User: I have an antibody Fv and its target, a phage associated protein or one domain of it.

Target: MTITHVYVVQSRETGDFLYPSDTGDVGHTPFINQAGFFFDRNEAIETALEEIGDNFIVFGFLTEM

Starting design: VH: QVQLLQSGAELVRPGASVTLSCKASGYNFTRYPLHWVKQTPVRGLDWIGAFDPKTGDTASNQKVKGRAILTADKSSSTAYMELRSLTSEDSAVYYCTREFMSISPAVWGTGTTVTVSS VL: DVLMTQTPLSLPVSLGGQASISCRSSQSLLDSNGVTDLEWYLQKPGQSPKLLIYKMPLRFSGVPDRFSGSGSGTDFTLKISRVETEDLGVYYCFQNLHDPSTFGGGTKLEIK

Here is the predicted structure of the unmutated complex.
Amino acid sequence: MTITHVYVVQSRETGDFLYPSDTGDVGHTPFINQAGFFFDRNEAIETALEEIGDNFIVFGFLTEM
Amino acid sequence: QVQLLQSGAELVRPGASVTLSCKASGYNFTRYPLHWVKQTPVRGLDWIGAFDPKTGDTASNQKVKGRAILTADKSSSTAYMELRSLTSEDSAVYYCTREFMSISPAVWGTGTTVTVSS
Amino acid sequence: DVLMTQTPLSLPVSLGGQASISCRSSQSLLDSNGVTDLEWYLQKPGQSPKLLIYKMPLRFSGVPDRFSGSGSGTDFTLKISRVETEDLGVYYCFQNLHDPSTFGGGTKLEIK
Repeated sequence: MTITHVYVVQSRETGDFLYPSDTGDVGHTPFINQAGFFFDRNEAIETALEEIGDNFIVFGFLTEM
Repeated sequence: QVQLLQSGAELVRPGASVTLSCKASGYNFTRYPLHWVKQTPVRGLDWIGAFDPKTGDTASNQKVKGRAILTADKSSSTAYMELRSLTSEDSAVYYCTREFMSISPAVWGTGTTVTVSS
Repeated sequence: DVLMTQTPLSLPVSLGGQASISCRSSQSLLDSNGVTDLEWYLQKPGQSPKLLIYKMPLRFSGVPDRFSGSGSGTDFTLKISRVETEDLGVYYCFQNLHDPSTFGGGTKLEIK
């Protein structure tokens, strides 16, 4: 196992988290344990801007992988 | 719904060229790079190259150096691969695939069968 | 090129049984951020490949938790518990850390 810095994106309007859905769309889920990991903060921000607009939060944290 | 719809089967002669298309829908075409993958029964899956529609940058496998030309038309959201100087070894199914949230490849096209025959 | 060696080439299993597929790389797939850049795909007969595991060990959405990836460095395993008919097909490992990106040779999962 390694320690990795990851990011998750949450909509401030809906409370949903972004994840990579099996349809190829960026998915939205209310469950944090289903949130998709981003490995680059700028990618997380760009995805959030496209999917949500300005009203989002990016959480950065360390996790074991 | 994200779709990568590929052009129909091609029957071509040795020495000729073929251009395969991959029409993307359901997302902003310039958002993610596209990749091309070759499949044969003997070798399985082989990566050919990638094209970034935002920058126009390409990368390609040395095995196809100079024979595979990757392009796109942003106005039609369509990626192209031209494969030149065909031999029977180029007979294969060719897939386009899309990156997604730094996953590559994540979304796969429908595939195009190319048959090179005299 | 990074060589991806899969074993076995063919893996017969009973329905409800377990399957274990090996992938070995000729170079480390651990990147500078501590991410293992290895993916697993399943191609069912007549279909395009689909993603199962990415940035090992993450499961893609919709993939049941009976699929799991493990390993490190150069030695990786895909495990499938309680095999179902929907799991049949050819499994490929894939790396995108080193240029050119390369696939393993494939492992065919079939019912005994």

How does it sit?

Reply: Heavy F100, M101 and I103 gather around the target's P20, with M101 reaching the aromatic Y19 and F38. Heavy R31 pairs with E50 on a target helix. Light CDR-L2 covers the target's F37, F39 and M65, while light G34 hydrogen-bonds to T2 and T4.

Numbering is sequential along each chain. Binder residues are marked heavy or light, and the rest are the target's. Every structure and shift in binding here is computed, not measured.

User: Does the variant with heavy T58P and F100L bind less well than the start?

Reply: No, it is predicted to bind better, and becomes the working design. Heavy L100 keeps the ring's contacts with P20, G24 and V26, though not D25. A smaller hydrophobic side chain may fit this loop more comfortably. Heavy position 58 stays off the target, but its contribution can't be separated.

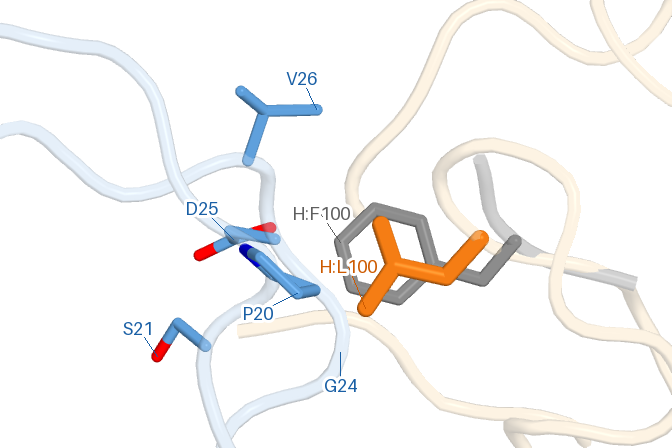
Heavy F100L beside P20, G24 and V26, with the old side chain gray, the new orange and target residues blue. In every panel, a dashed line is a polar contact in that particular model; the text counts only contacts that most of the models share.

User: So if I introduce light K55Q and P57R, does binding go down?

Reply: Yes, predicted binding drops sharply. The positions still touch F39 and M65 respectively, but light L58 loses F37. Arginine's charge may suit this greasy patch poorly, or the lysine may be missed.

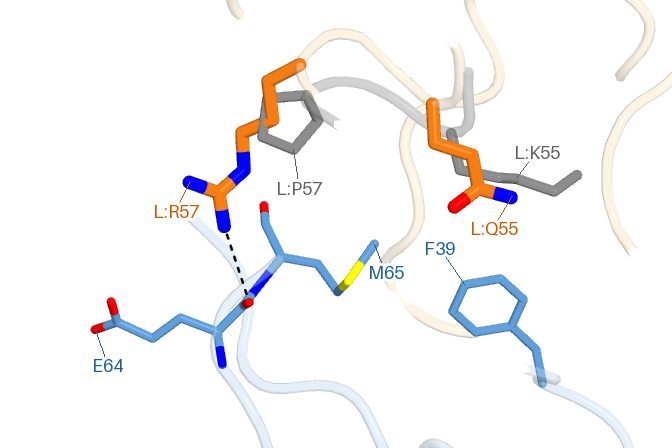
Light K55Q and P57R with F39, E64 and M65.

User: Is it a worse binder after heavy R98T and P105L?

Reply: No, it is modelled to bind better, and both changes are kept. Heavy position 98 gives up its hydrogen bond to the G24 backbone, and neither new residue steadily touches the target. Heavy R31 gains salt bridges with E43 and E50 while heavy S102 releases E43, so the loop may settle differently.

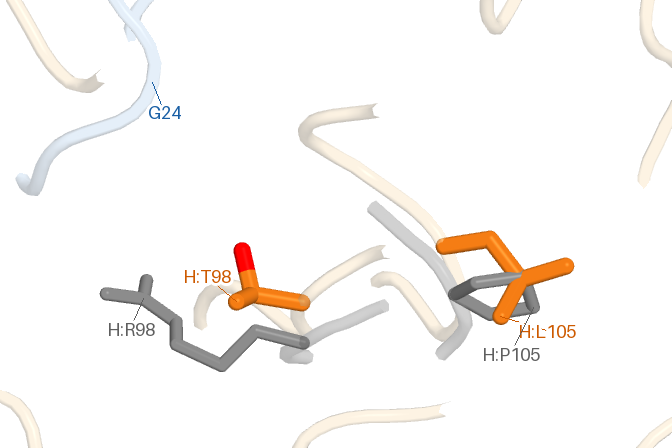
Heavy R98T and P105L with G24.

User: Does heavy R31Y with light L58F bind less well than the working design?

Reply: Yes, less well in the prediction. Tyrosine still lies against E50 but loses arginine's salt bridges and its hydrogen bond to T47. Light F58 keeps leucine's partners. Losing charge beside an acidic helix is a plausible cost, though the bulkier light residue could also matter.

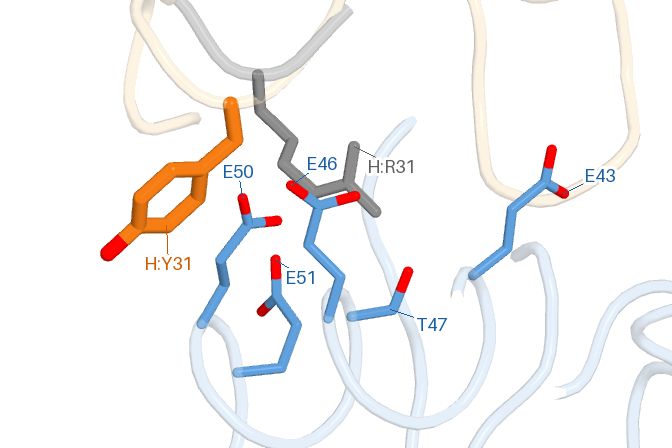
Heavy R31Y near E43, T47 and E50.

User: If I make heavy M101I and light F60I, does binding fall?

Reply: Yes, computed binding falls steeply. Heavy position 101 loses G36, and light position 60 loses P20. Branched isoleucine probably replaces neither methionine's flexible reach nor a flat ring against proline.

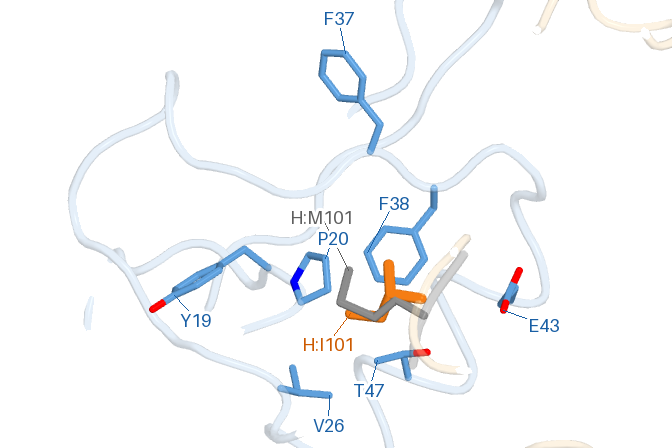
Heavy M101I among Y19, P20, V26 and F38.

User: Is it worse after reverting with heavy L100F and L105P?

Reply: Yes, it is predicted to bind worse. Phenylalanine loses V26, and heavy position 105 stays clear of the target. Heavy S102 recovers its hydrogen bonds to E43, but heavy R31 loses its salt bridge there. At least one of the leucines seems useful.

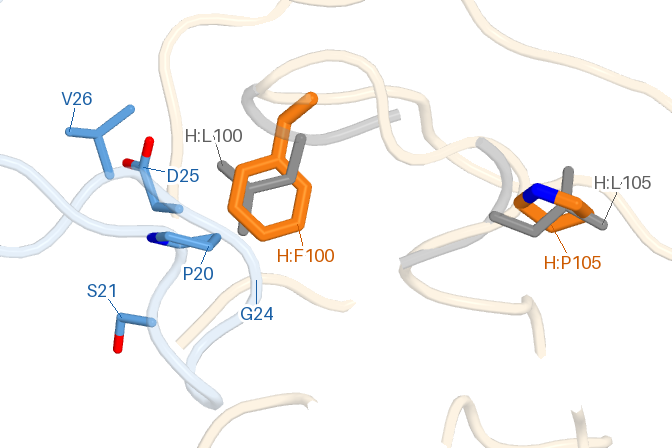
Heavy L100F and L105P with P20, G24, D25 and V26.

User: Does the heavy G26Q and N28L variant bind less well?

Reply: No, about as well in the model, so the working design stands. Leucine cannot make asparagine's hydrogen bond to E50, and heavy position 26 loses a faint contact with D25. Heavy Y27 gains hydrogen bonds to E51 and the V26 backbone, perhaps compensating.

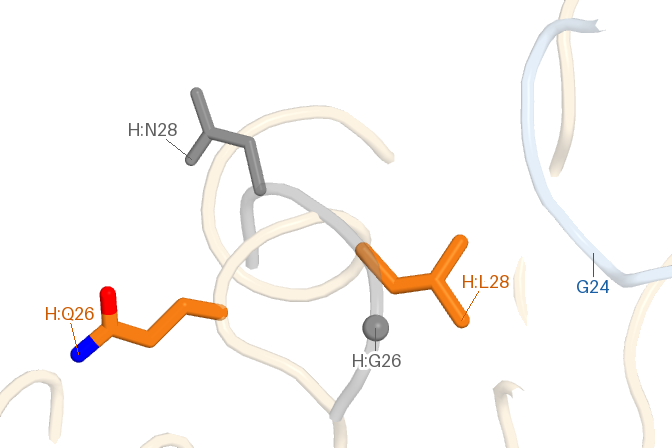
Heavy N28L and G26Q near G24, with the old binder laid onto the new pose.

User: If I introduce heavy T98R and light P57L, does binding go down?

Reply: No, predicted binding holds steady, and neither is kept. Arginine restores the hydrogen bond to G24, and leucine meets M65 as proline does. Heavy R31 loses its E50 salt bridge, so the restored bond may be offset or simply worth little.

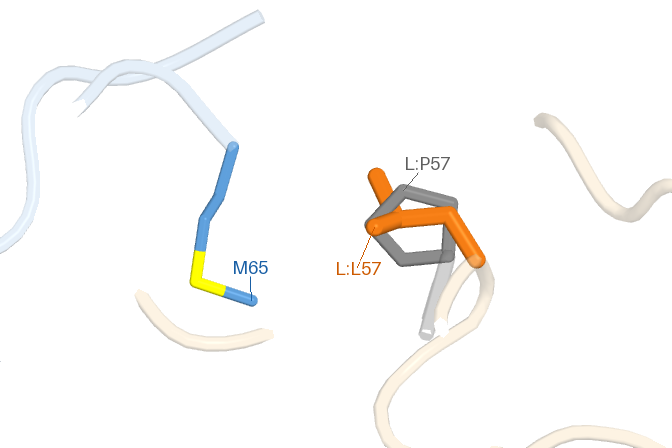
Light P57L beside M65.

User: Is it a worse binder after heavy R31S and light S61A?

Reply: No, it is expected to bind about the same, and the working design stays. Serine replaces arginine's salt bridges with a hydrogen bond to E50. Light position 61 trades its Y19 contact and P20 backbone bond for contact with S21 and D22. So a small polar residue may suffice at heavy position 31, unless the alanine masks a loss.

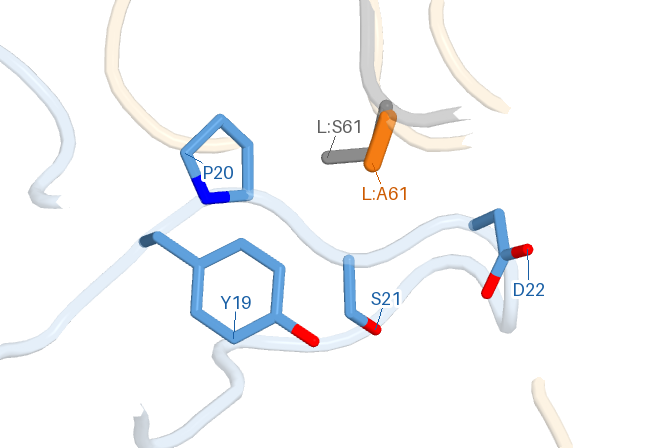
Light S61A with Y19, P20, S21 and D22.

User: Does heavy M101W with S102G bind less well?

Reply: Yes, less well by prediction. Tryptophan adds L18 and F37, including a backbone hydrogen bond to the latter. However, glycine loses F39, and heavy L100 loses P20 and D25. The large ring may crowd its neighbour, or glycine may loosen the loop.

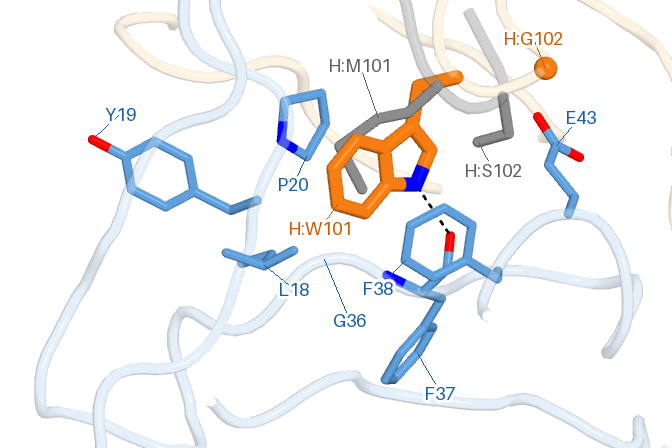
Heavy M101W and S102G with L18, P20, F37 and F38.

User: If I introduce heavy S102A and light P57I, does binding drop?

Reply: No, modelled binding goes up, and both join the working design. Alanine meets F39 and isoleucine meets M65, just as their predecessors do. The contacts don't explain the gain, though nonpolar side chains plausibly suit these hydrophobic partners.

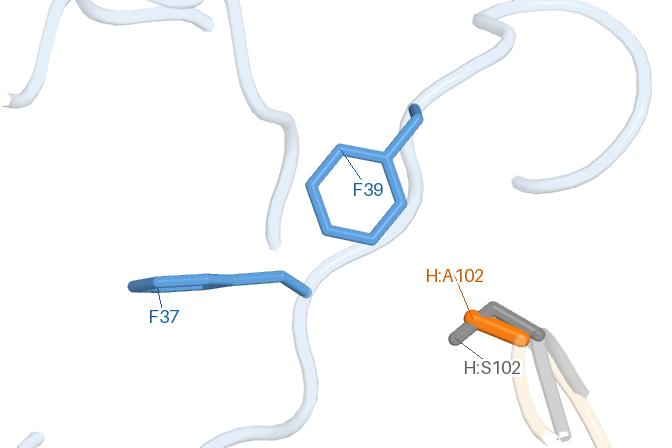
Heavy S102A near F37 and F39.

User: Is it worse after heavy L100I and light L58A?

Reply: Yes, it is predicted to bind far worse. Isoleucine keeps only G24, losing P20, D25 and V26, while alanine no longer reaches F37 or M65. Both hydrophobic patches lose cover, and either could account for the drop.

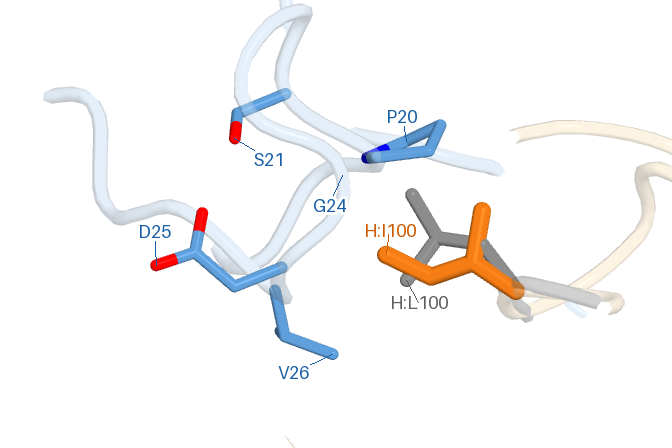
Heavy L100I with P20, G24, D25 and V26.

User: Does heavy G26D with light L58I bind less well?

Reply: No, about as well in the prediction, so neither is carried forward. Aspartate makes no steady contact, whereas glycine grazes D25. Isoleucine keeps M65 but loses F37, and a new salt bridge from heavy K54 to E50 may help balance that.

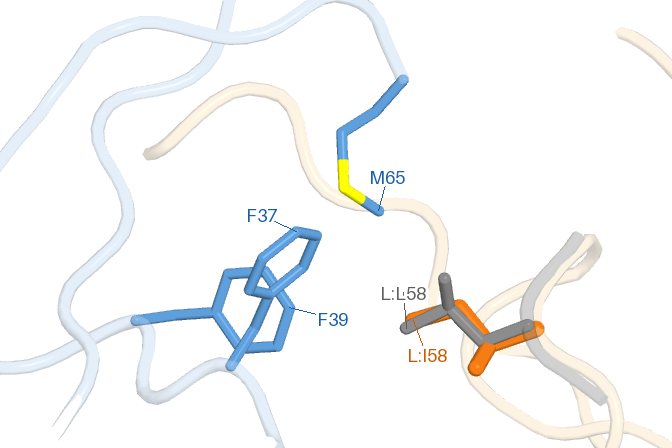
Light L58I with F37, F39 and M65.

User: If I make light G34L and Y54L, does binding go down?

Reply: Yes, computed binding drops. Light position 34 keeps its backbone bonds to T2 and T4, and light position 54 loses only a glancing contact with P20. That explains little. Leucine might strain a turn suited to glycine, or the tyrosine might support nearby loops.

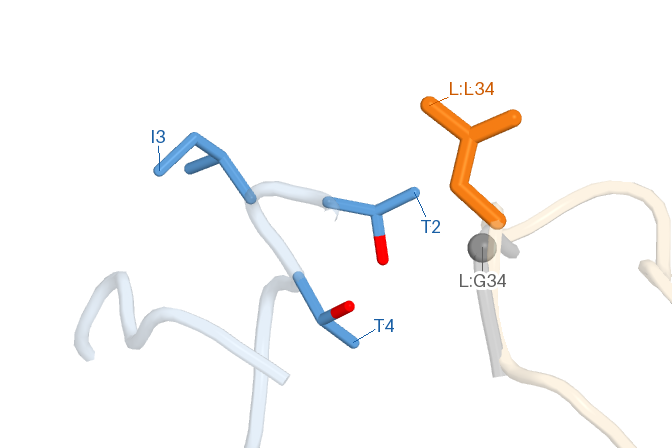
Light G34L beside T2, I3 and T4.

User: Is it a worse binder after heavy R31S and L100W?

Reply: Yes, far worse in the model. Serine loses the salt bridges and now only brushes E50. Tryptophan keeps leucine's partners and adds S21, but heavy M101 loses G36 and heavy V107 loses G24. Since the serine is tolerated in an earlier step, crowding by tryptophan is the likelier cause.

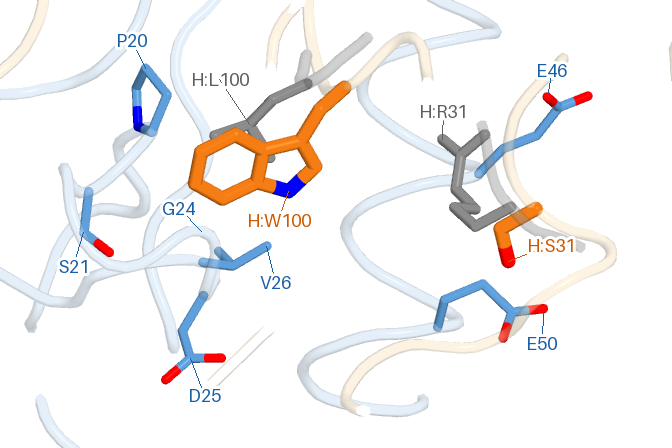
Heavy L100W and R31S with P20, S21, G24 and E50.

User: Does light L30G with I57M bind less well?

Reply: No, it is predicted to bind about as well, and the working design is unchanged. Glycine gives up only a marginal contact with T2, and methionine takes over against M65. Light position 57 appears to accept various nonpolar shapes.

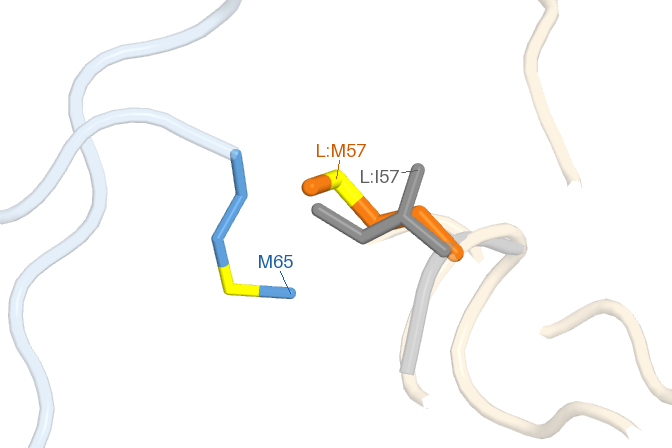
Light I57M beside M65.

User: If I introduce heavy L100I and light L58W, does binding fall?

Reply: Yes, predicted binding falls sharply. Isoleucine keeps all of leucine's partners this time, while tryptophan trades M65 for F39. The ring may be too large, but both steps with heavy I100 fare badly, so its branching near the backbone is also suspect.

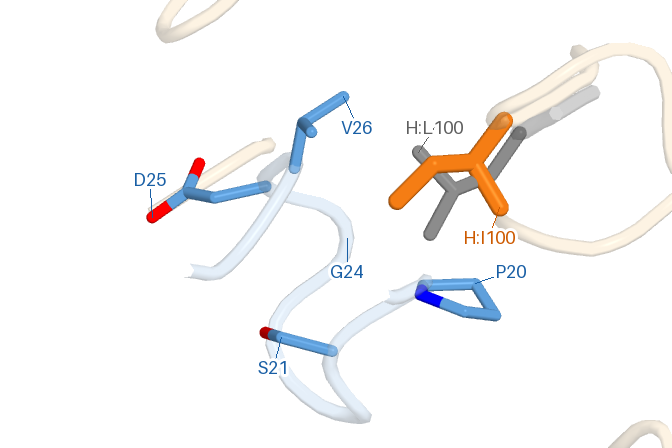
Heavy L100I among P20, G24, D25 and V26.

User: Which design comes out best?

Reply: The one with heavy T58P, R98T, F100L, S102A and P105L, plus light P57I. It is predicted to bind far better than the start, with a confidently modelled interface.

Final design: VH: QVQLLQSGAELVRPGASVTLSCKASGYNFTRYPLHWVKQTPVRGLDWIGAFDPKTGDPASNQKVKGRAILTADKSSSTAYMELRSLTSEDSAVYYCTTELMAISLAVWGTGTTVTVSS VL: DVLMTQTPLSLPVSLGGQASISCRSSQSLLDSNGVTDLEWYLQKPGQSPKLLIYKMILRFSGVPDRFSGSGSGTDFTLKISRVETEDLGVYYCFQNLHDPSTFGGGTKLEIK

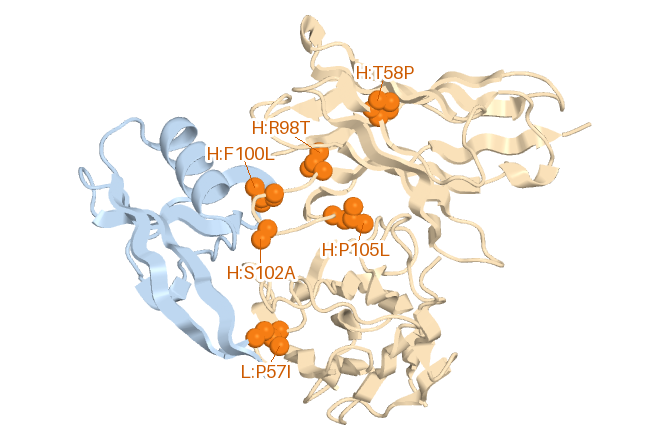
The final complex, with the target pale blue, the binder pale orange and side chains that differ from the start as orange spheres.

User: What does this target want from a binder?

Reply: The predictions favor well-fitted hydrophobic side chains on two patches, although paired changes leave individual credit uncertain. Around the target's P20, V26 and F38, they favor leucine at heavy 100, methionine at heavy 101 and phenylalanine at light 60. Across F37, F39 and M65, they favor alanine at heavy 102 and medium-sized nonpolar residues at light 57 and 58.

At the edges, heavy R31 complements the acidic E43 and E50, though serine can be tolerated. Light G34, which bonds to T2 and T4 through its backbone, is best kept.

The predictions discourage tryptophan or isoleucine at heavy 100 and 101, arginine at light 57, and very small or aromatic residues at light 58. Fit appears to matter more than simply touching more of the target.